Designing a nanobody against the exposed strand of a Spo0A homolog

The surface covered here is a shallow patch on one side of the target. Its center is an exposed β-strand with greasy side chains. A helix face lies to one side, and a loop rich in charged and polar residues lies to the other. The target is the Stage 0 sporulation protein A homolog from Bacteria, and the sequence used may be only one domain of it. The binder is a nanobody, a single antibody domain that grips with three loops (CDR1 to CDR3). Every structure and binding effect on this page is computed from structure-based prediction, not measured, and whether any design really binds is unknown.

Target sequence: MKNGPTSLIIIVEDSPEDFDTTLRAFKKAGMKNNILRFEMGDECLDYLMGRGEYEGKRNELPGLIMLDLNLPGTGGKDVLKIIKSDVNLKKIPVVVLTTSNDLRDIENCYQLGANSYIQKPVSFEGFTLAIKKLKEYWFEIAILPTQG
Starting nanobody: DVQLVESGGGLVQPGGSLRLSCAASGRITSSDVLGWFRQAPGKEREFVVAIRRTAIRYDAVSLEGRFTISRDNAKNTVYLQINSLRPEDTAVYYCASENPYLPALSTYPEDYEYWGQGTLVTVSS

A model of the two together, with the target as the first chain:
């Protein structure tokens, strides 16, 4: 799959307020990608891996995953670990969002394979800038693995 | 038998708001994907937004933030709130149920099995 303006982005975020902020930042940054939002890590994994109610489906894989570490049910670090342990999914870039300022948590996410990290809270202007850099890096400049 | 009945369309001024409803009957539950599509005069039917449980698929149209989808499981009804209406939003809005044997939360109309009759939204110029 070619990472262009219409590539799918998955956002795993349980907060309606934080998700709305993300959508506004995407609009301000000129992102035109389709978005698939999950509130639950479990459903995101089921979608990506074809499990549960997604069994037997050939779901579109994303070009980027934005993952909040504070999720109900399966925690974000566990979601990250599962994604990066899967042969078919590990090449998908994952940007983690966290309120943690604990350097051990940040280091652990990078050791698990996170590609980038955004610490909350962040000003809307700062968040929009981060989104613009993600757009430039992952969708306009970088060559990412094709998805099968 | 699956039936999807849209309502809530009408004539509104630019900047106004409408809430569209899609009442589902038959075997449709919150585990099924329901999507909103629209067809402007002279154009192809285009995807707006889709929902399954709480998972929501957005595209460029719905990413503008003027469209909010929600589901009332007790009423087996999905809502589409449209704010800040513009003349280019004029279209017949369709509710559709995705074929459960194809890719989930698809943006392609051909992946949707059951369709409502549509509700007309007209935004005056």
């Amino acid at each position: 799959m070619k990472n262009g303006p219409t590539s799918l982005i998955i956002i795993v975020e349980d907060s309606p307020e934080d998700f709305d902020t993300t959508l506004r930042a995407f609009k301000k940054a000129g992102m035109k990608n389709n978005i698939l939002r999950f509130e639950m890590g479990d459903e995101c994994l089921d979608y990506l891996m074809g499990r549960g109610e997604y069994e037997g489906k050939r779901n579109e894989l994303p070009g980027l995953i934005m993952l909040d570490l504070n999720l109900p049910g399966t925690g974000g670090k566990d979601v990250l670990k599962i994604i990066k342990s899967d042969v078919n999914l590990k090449k998908i870039p994952v940007v983690v969002l966290t309120t943690s300022n604990d350097l051990r948590d940040i280091e652990n996410c990078y050791q698990l394979g996170a590609n980038s990290y955004i610490q909350k809270p962040v000003s809307f202007e700062g968040f929009t800038l981060a989104i613009k850099k993600l757009k430039e890096y992952w969708f306009e400049i970088a060559i990412l693995p094709t998805q099968g | 038998d699956v039936q999807l009945v849209e309502s809530g369309g009408g004539l509104v001024q630019p900047g106004g708001s409408l809430r569209l409803s899609c009442a589902a009957s038959g075997r449709i539950t919150s585990s099924d994907v329901l999507g909103w599509f629209r067809q402007a005069p002279g154009k192809e039917r285009e995807f707006v937004v889709a929902i399954r449980r709480t998972a929501i698929r957005y595209d460029a149209v719905s990413l503008e933030g003027r469209f909010t989808i929600s589901r009332d499981n007790a009423k087996n009804t999905v809502y589409l709130q449209i704010n800040s209406l513009r003349p280019e939003d004029t279209a017949v809005y369709y509710c559709a149920s995705e074929n459960p044997y194809l890719p989930a939360l698809s943006t392609y109309p051909e992946d949707y099995e059951y369709w409502g009759q549509g509700t007309l939204v007209t935004v005056s110029s």

Residues are numbered sequentially along each chain, not by an antibody scheme. In the starting model, CDR2 lies along the target strand L36-R37-F38. Binder I56 and Y58 pair backbone to backbone with target R37 and I35, and Y58 also packs on F19 and I35. Binder R52 and R53 form salt bridges with the acidic target residue E53, and R52 forms another with E43. CDR3 covers the loop around target K57, R58 and N59, while its L105 reaches back to L36. Each design below mutates the parent sequence, meaning the best one so far.

1. The first design carries two CDR mutations, I56M and L105V. It is strongly disfavored by the calculation, so the parent sequence stays. In the parent, I56 pairs with the backbone of target R37 and L105 packs on L36. The model of the variant settles on no reliable binding arrangement, so its new contacts cannot be read. Valine is smaller than leucine and may fill the space over L36 less well, but the two mutations are not separated.

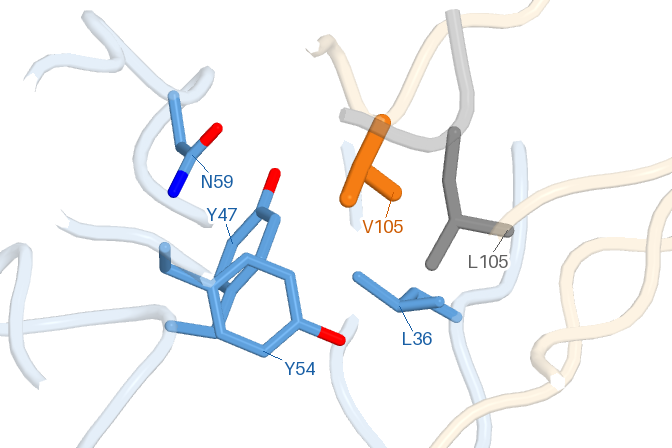
Close-up of L105V laid onto the earlier design's pose, with the old side chain gray, the new one orange and target residues L36, Y47, Y54 and N59 blue. These views use one predicted model apiece and draw its polar contacts as dashes; the discussion ignores those that don't recur across predictions.

2. The next design has one mutation, I56Y, in the middle of CDR2. Predicted affinity falls sharply, and the parent sequence is kept. I56 sits where the binder pairs with the backbone of target R37. With tyrosine there, no dependable pose emerges, so the contacts do not say what goes wrong. The side chain is much larger and may be hard to accommodate.

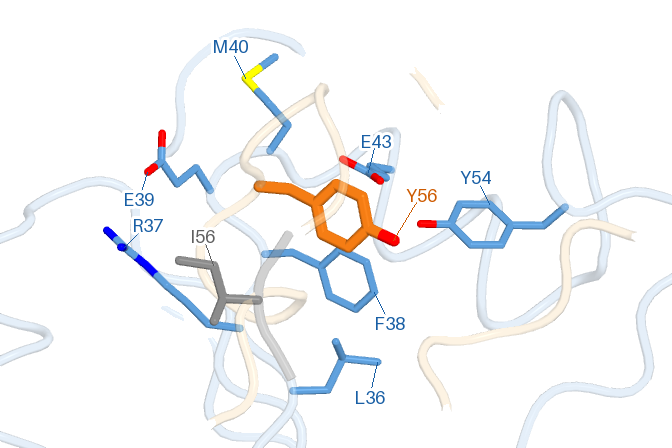
Close-up of I56Y laid onto the earlier design's pose, near target residues L36, R37, F38, E39, M40, E43 and Y54.

3. Here the same position takes an acid, I56D. By the score it is far inferior, and the mutation is dropped. The backbone pairing with target R37 can no longer be confirmed, because the predicted complex is again uncertain. Aspartate swaps a greasy side chain for a charged one, which is a plausible cause but not one the model can show.

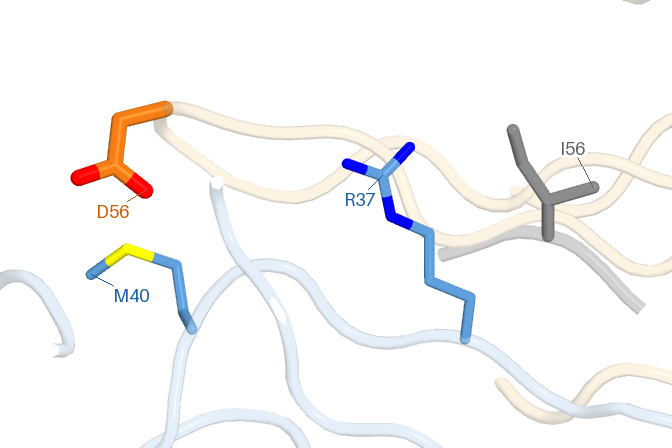
Close-up of I56D laid onto the earlier design's pose, near target residues R37 and M40.

4. This design changes CDR3 with Y101S. It is strongly favored by the calculation and becomes the new parent sequence. The contacts hardly account for this: Y101 only grazes target K57, S101 does the same, and the neighboring A104 even loses its packing on K57. Perhaps a large aromatic side chain with so little to hold is a burden that small, polar serine avoids.

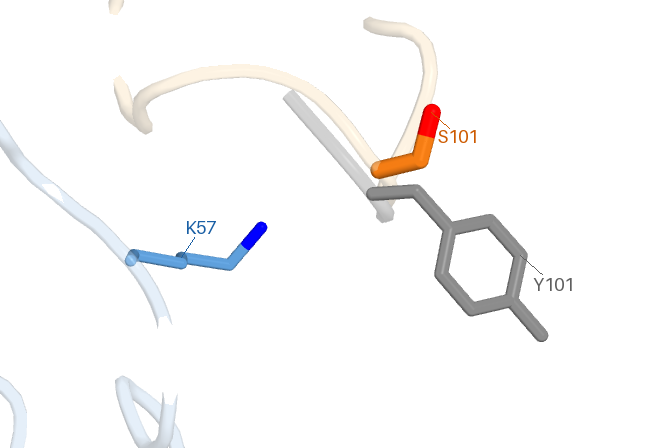
Close-up of Y101S beside target residue K57.

5. Two mutations come together, R53L in CDR2 and L105F in CDR3. Predicted affinity drops by a wide margin, so the parent sequence is unchanged. R53 forms a salt bridge with target E53, and L105 packs on L36. No trustworthy pose is found for the variant. Leucine cannot replace the charge pairing with E53, which may contribute, though the share of each mutation is unknown.

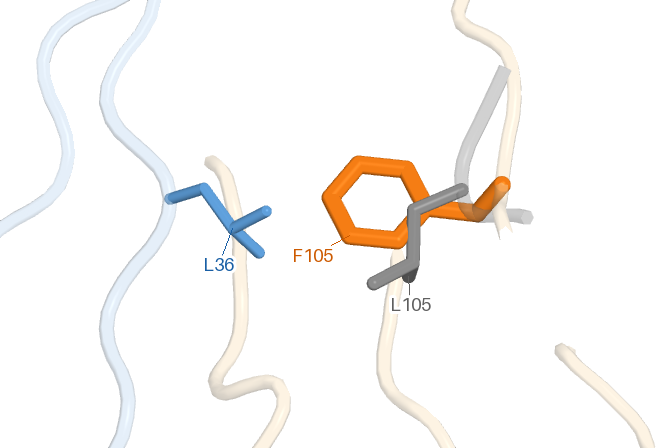
Close-up of L105F laid onto the earlier design's pose, near target residue L36.

6. A55V in CDR2 is combined with L102E in CDR3. The score does not separate this design from the parent sequence, which stays in place. A55 packs on target F38, and the larger V55 also reaches L36 and E43. E102 keeps the hydrogen bond to K57, as expected for a bond made by the binder's backbone. Y58 loses its packing on L23, which may offset the wider contact of valine.

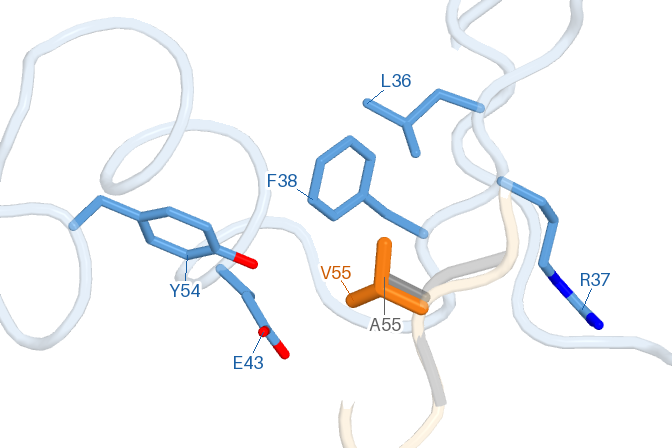
Close-up of A55V near target residues L36, R37, F38, E43 and Y54.

7. The mutations here are R57L at the end of CDR2 and Y108R in CDR3. The pair is superior by the score and is carried forward. R57 packs on target L8, N34 and L36, hydrogen-bonds to N34 and forms a salt bridge with E60; L57 keeps only the packing on L36. Y108 has no steady contact, and R108 lies near the like-charged R58 of the target. Elsewhere, binder E98 gains a salt bridge with K57 and T54 a hydrogen bond to E43, while P100 loses its backbone bond to K57. Leucine is a natural greasy match for L36, but the gain belongs to the pair.

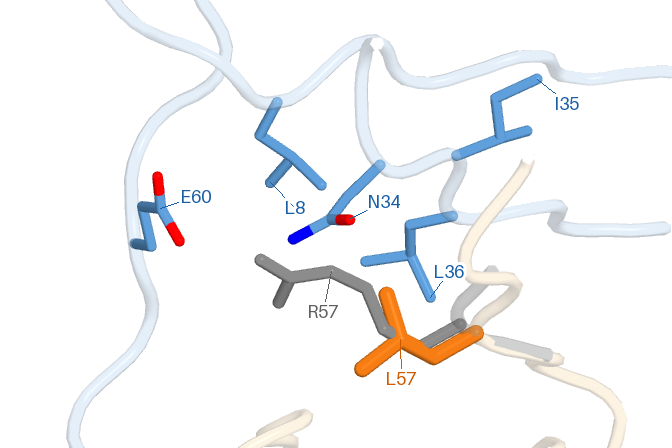
Close-up of R57L near target residues L8, N34, I35, L36 and E60.

8. A single CDR3 mutation, L105F, is made. Predicted affinity rises, and F105 joins the parent sequence. L105 packs on target L36 alone, whereas F105 packs on both L36 and Y47. The larger aromatic ring probably covers more of this greasy patch. Backbone hydrogen bonds from P100 and L102 to K57 and from E64 to K27 also appear, while S31 and R52 each lose a hydrogen bond to E53.

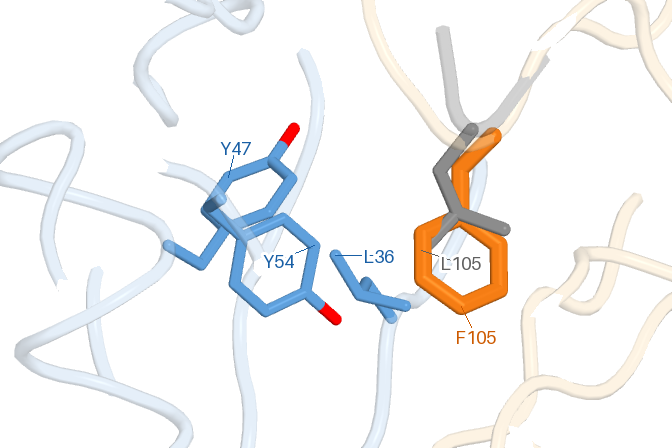
Close-up of L105F near target residues L36, Y47 and Y54.

9. P100E places an acid in CDR3, close to target K57. The calculation finds it level with the parent sequence, which is retained. P100 offers a backbone hydrogen bond to K57, but E100 only skims that lysine and forms no salt bridge. A104 gains packing on Y47 and K57, while R52 loses its salt bridge with E53 and its hydrogen bond to Y54. These gains and losses may cancel.

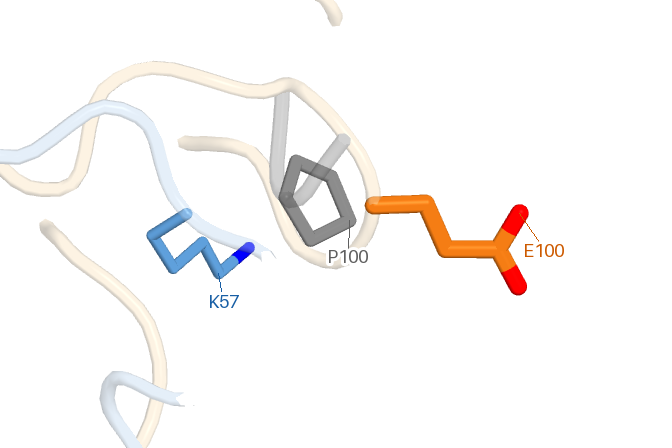
Close-up of P100E near target residue K57.

10. This design pairs I56Y with P103L. It is disfavored by the calculation, and neither mutation is kept. Y56 holds the backbone pairing with target R37 and adds packing on R37 and E39 and a hydrogen bond to E39. L103 packs on R58, as P103 does. However, R52 gives up its salt bridge with E53 and its bond to Y54, and L57 leaves L36. The extra contacts of tyrosine may come at the expense of these neighbors.

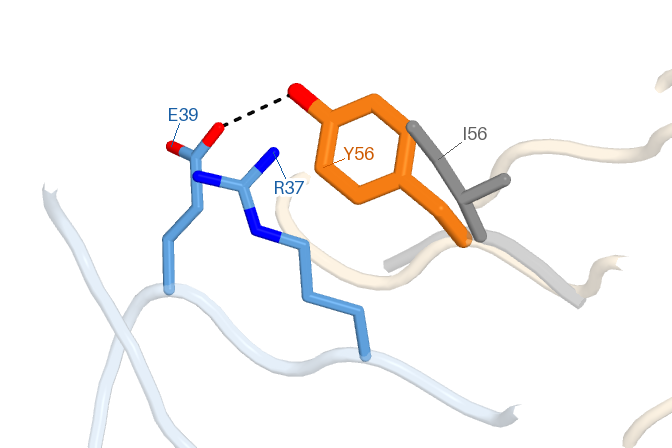
Close-up of I56Y near target residues R37 and E39.

11. I56D is made again, now alone in the current parent sequence. It is far inferior by the score and is set aside. I56 pairs with the backbone of target R37; D56 has no lasting contact, and the nanobody adopts a different pose. A charged side chain probably suits this place in the strand pairing poorly.

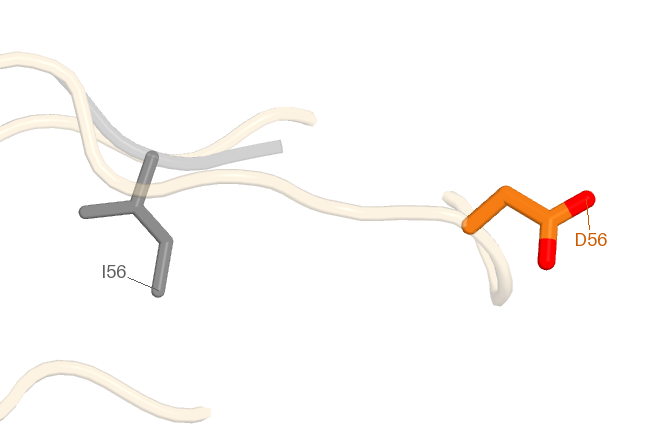
Close-up of I56D, with the old binder laid onto the new pose and no target residue close enough to be drawn.

12. S101E puts a negative charge in CDR3. Predicted affinity is essentially unchanged, and S101 remains. Serine and glutamate both touch target K57 only lightly. Their opposite charges might suggest a salt bridge, but none forms in the model, which fits the flat result.

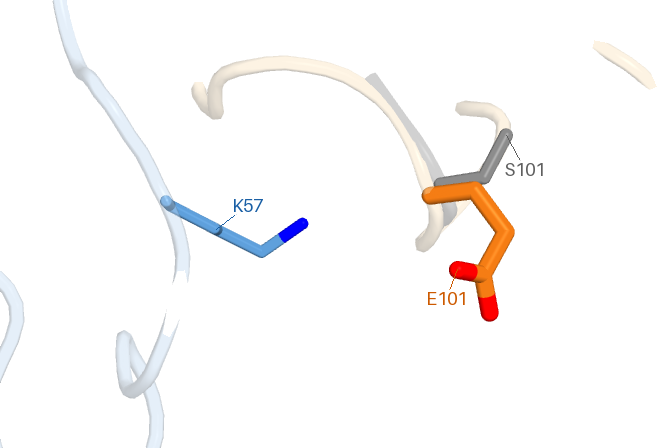
Close-up of S101E near target residue K57.

13. Y58R in CDR2 is joined by P100E in CDR3. The calculation disfavors the pair heavily, and the parent sequence stands. Y58 packs on target F19, L23 and I35; the new arginine keeps the backbone pairing with I35 but no longer packs on it, and L63 also leaves I35. P100E alone makes no difference in this parent, so Y58R is the likelier source of the loss. A charged arginine is probably a poor replacement for an aromatic ring among greasy residues.

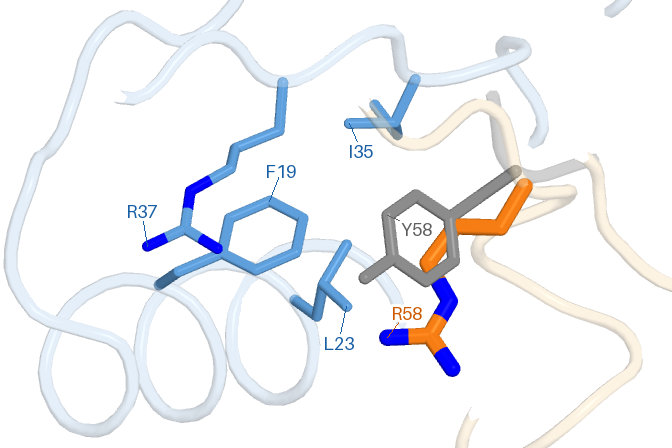
Close-up of Y58R near target residues F19, L23, I35 and R37.

14. Two neighbors in CDR3 change together, P100L and S101F. The design is inferior by the score and is not carried forward. L100 keeps the backbone hydrogen bond to target K57, and F101 touches that lysine as lightly as S101 does. R52 even gains a hydrogen bond to the backbone of E53. The contacts therefore leave the fall unexplained, though a bulky greasy side chain with little to pack on may carry a cost.

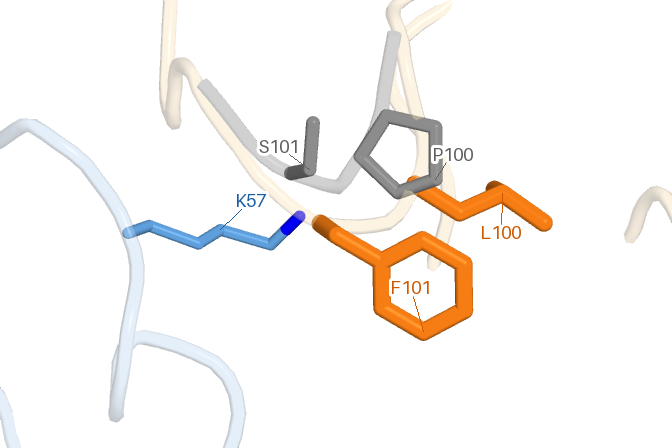
Close-up of P100L and S101F near target residue K57.

15. The mutations are R53N and T54I, side by side in CDR2. Predicted affinity falls, and the parent sequence is kept. N53 replaces the salt bridge to target E53 with a hydrogen bond, and I54 packs on E39 as T54 does. Greasy isoleucine may suit acidic E39 less well than polar threonine, but the pair is not resolved.

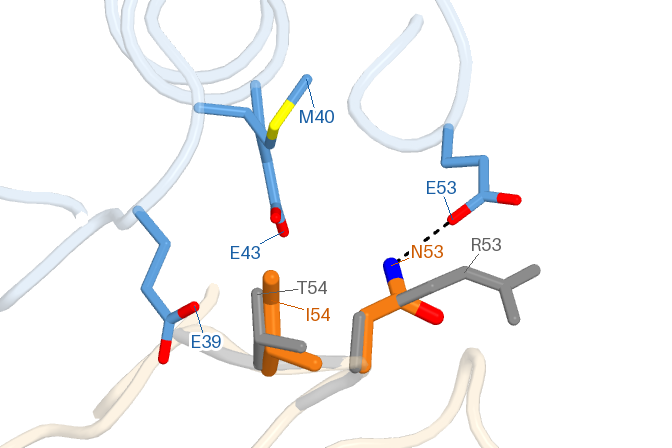
Close-up of R53N and T54I near target residues E39, M40, E43 and E53.

16. R53Y exchanges a charge for an aromatic ring. It scores on a par with the parent sequence, which does not change. R53 holds target E53 by a salt bridge; Y53 hydrogen-bonds to E53 and packs on both E43 and E53. The broader contact may make up for the missing charge pairing.

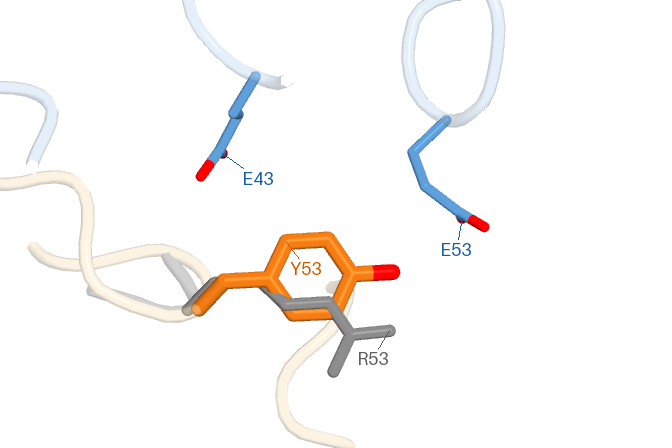
Close-up of R53Y near target residues E43 and E53.

17. R53K is combined with F105M. The calculation disfavors this design, and the parent sequence remains. K53 preserves the salt bridge with target E53 and packs on E43. M105 still packs on L36 but loses Y47, where an aromatic ring is probably the better partner. That makes F105M the more likely weak point, without proving it.

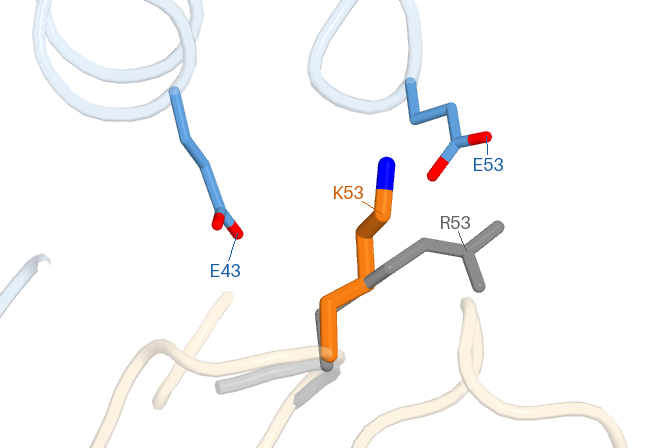
Close-up of R53K near target residues E43 and E53.

18. A104D adds an acid to CDR3. The score shows no real difference, so A104 stays. D104 keeps the packing on target Y54 and the backbone hydrogen bond to N59, and it gains a salt bridge with K57. The new charge pairing brings no predicted benefit, perhaps because freeing both charges from water costs about as much as it returns.

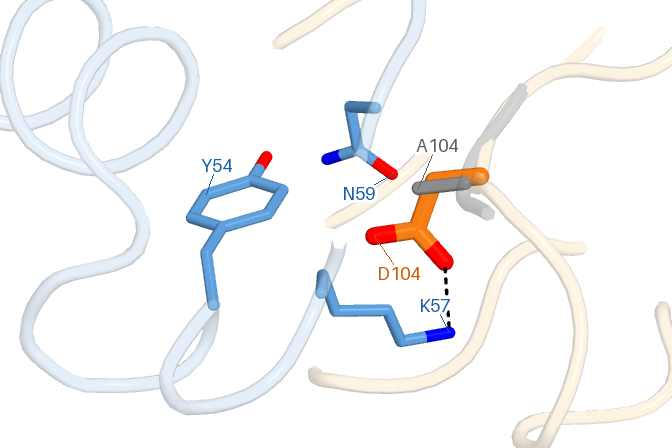
Close-up of A104D near target residues Y54, K57 and N59.

The overall best is the sequence reached in the eighth design. It carries Y101S, R57L, Y108R and L105F, and is strongly favored over the starting nanobody by the calculation.

Final nanobody: DVQLVESGGGLVQPGGSLRLSCAASGRITSSDVLGWFRQAPGKEREFVVAIRRTAILYDAVSLEGRFTISRDNAKNTVYLQINSLRPEDTAVYYCASENPSLPAFSTRPEDYEYWGQGTLVTVSS

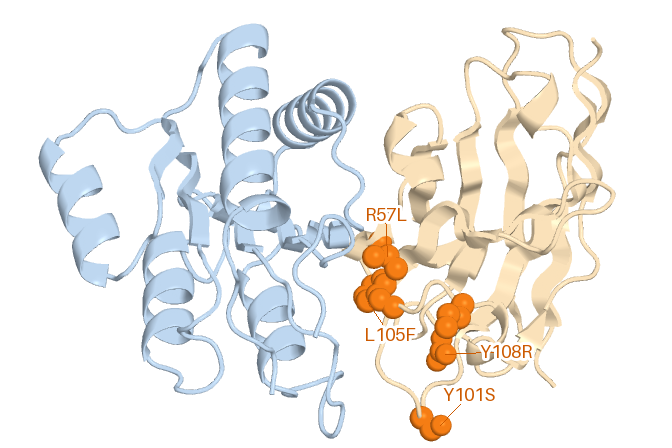
The whole final complex, with the target pale blue, the binder pale orange and the side chains that differ from the start shown as orange spheres.

What this target wants from a binder, as far as the predictions go, is a CDR2 that lies along its exposed strand and a CDR3 that covers the neighboring greasy patch and charged loop. At binder position 56, beside target R37, they favor isoleucine: aspartate fails in both parents, and tyrosine does poorly alone and in a pair. Position 58 favors an aromatic side chain among F19, L23 and I35, and arginine there looks harmful. Position 105 favors phenylalanine, which reaches L36 and Y47; smaller or non-aromatic choices look weaker, though valine and methionine were tried only in pairs. Leucine at 57 matches L36, but its benefit is not separated from that of Y108R.

Toward the acidic residues E43 and E53, arginine at 52 and 53 supplies matching charge, and tyrosine is an acceptable alternative at 53. Near K57, the backbone of CDR3 does much of the work, and acids at 100, 101 or 104 bring no predicted gain. Position 101 favors a small or polar side chain over a large aromatic one, for reasons the contacts do not reveal. The predictions advise against charge in the greasy strand pairing, and against judging a mutation by its number of new contacts alone.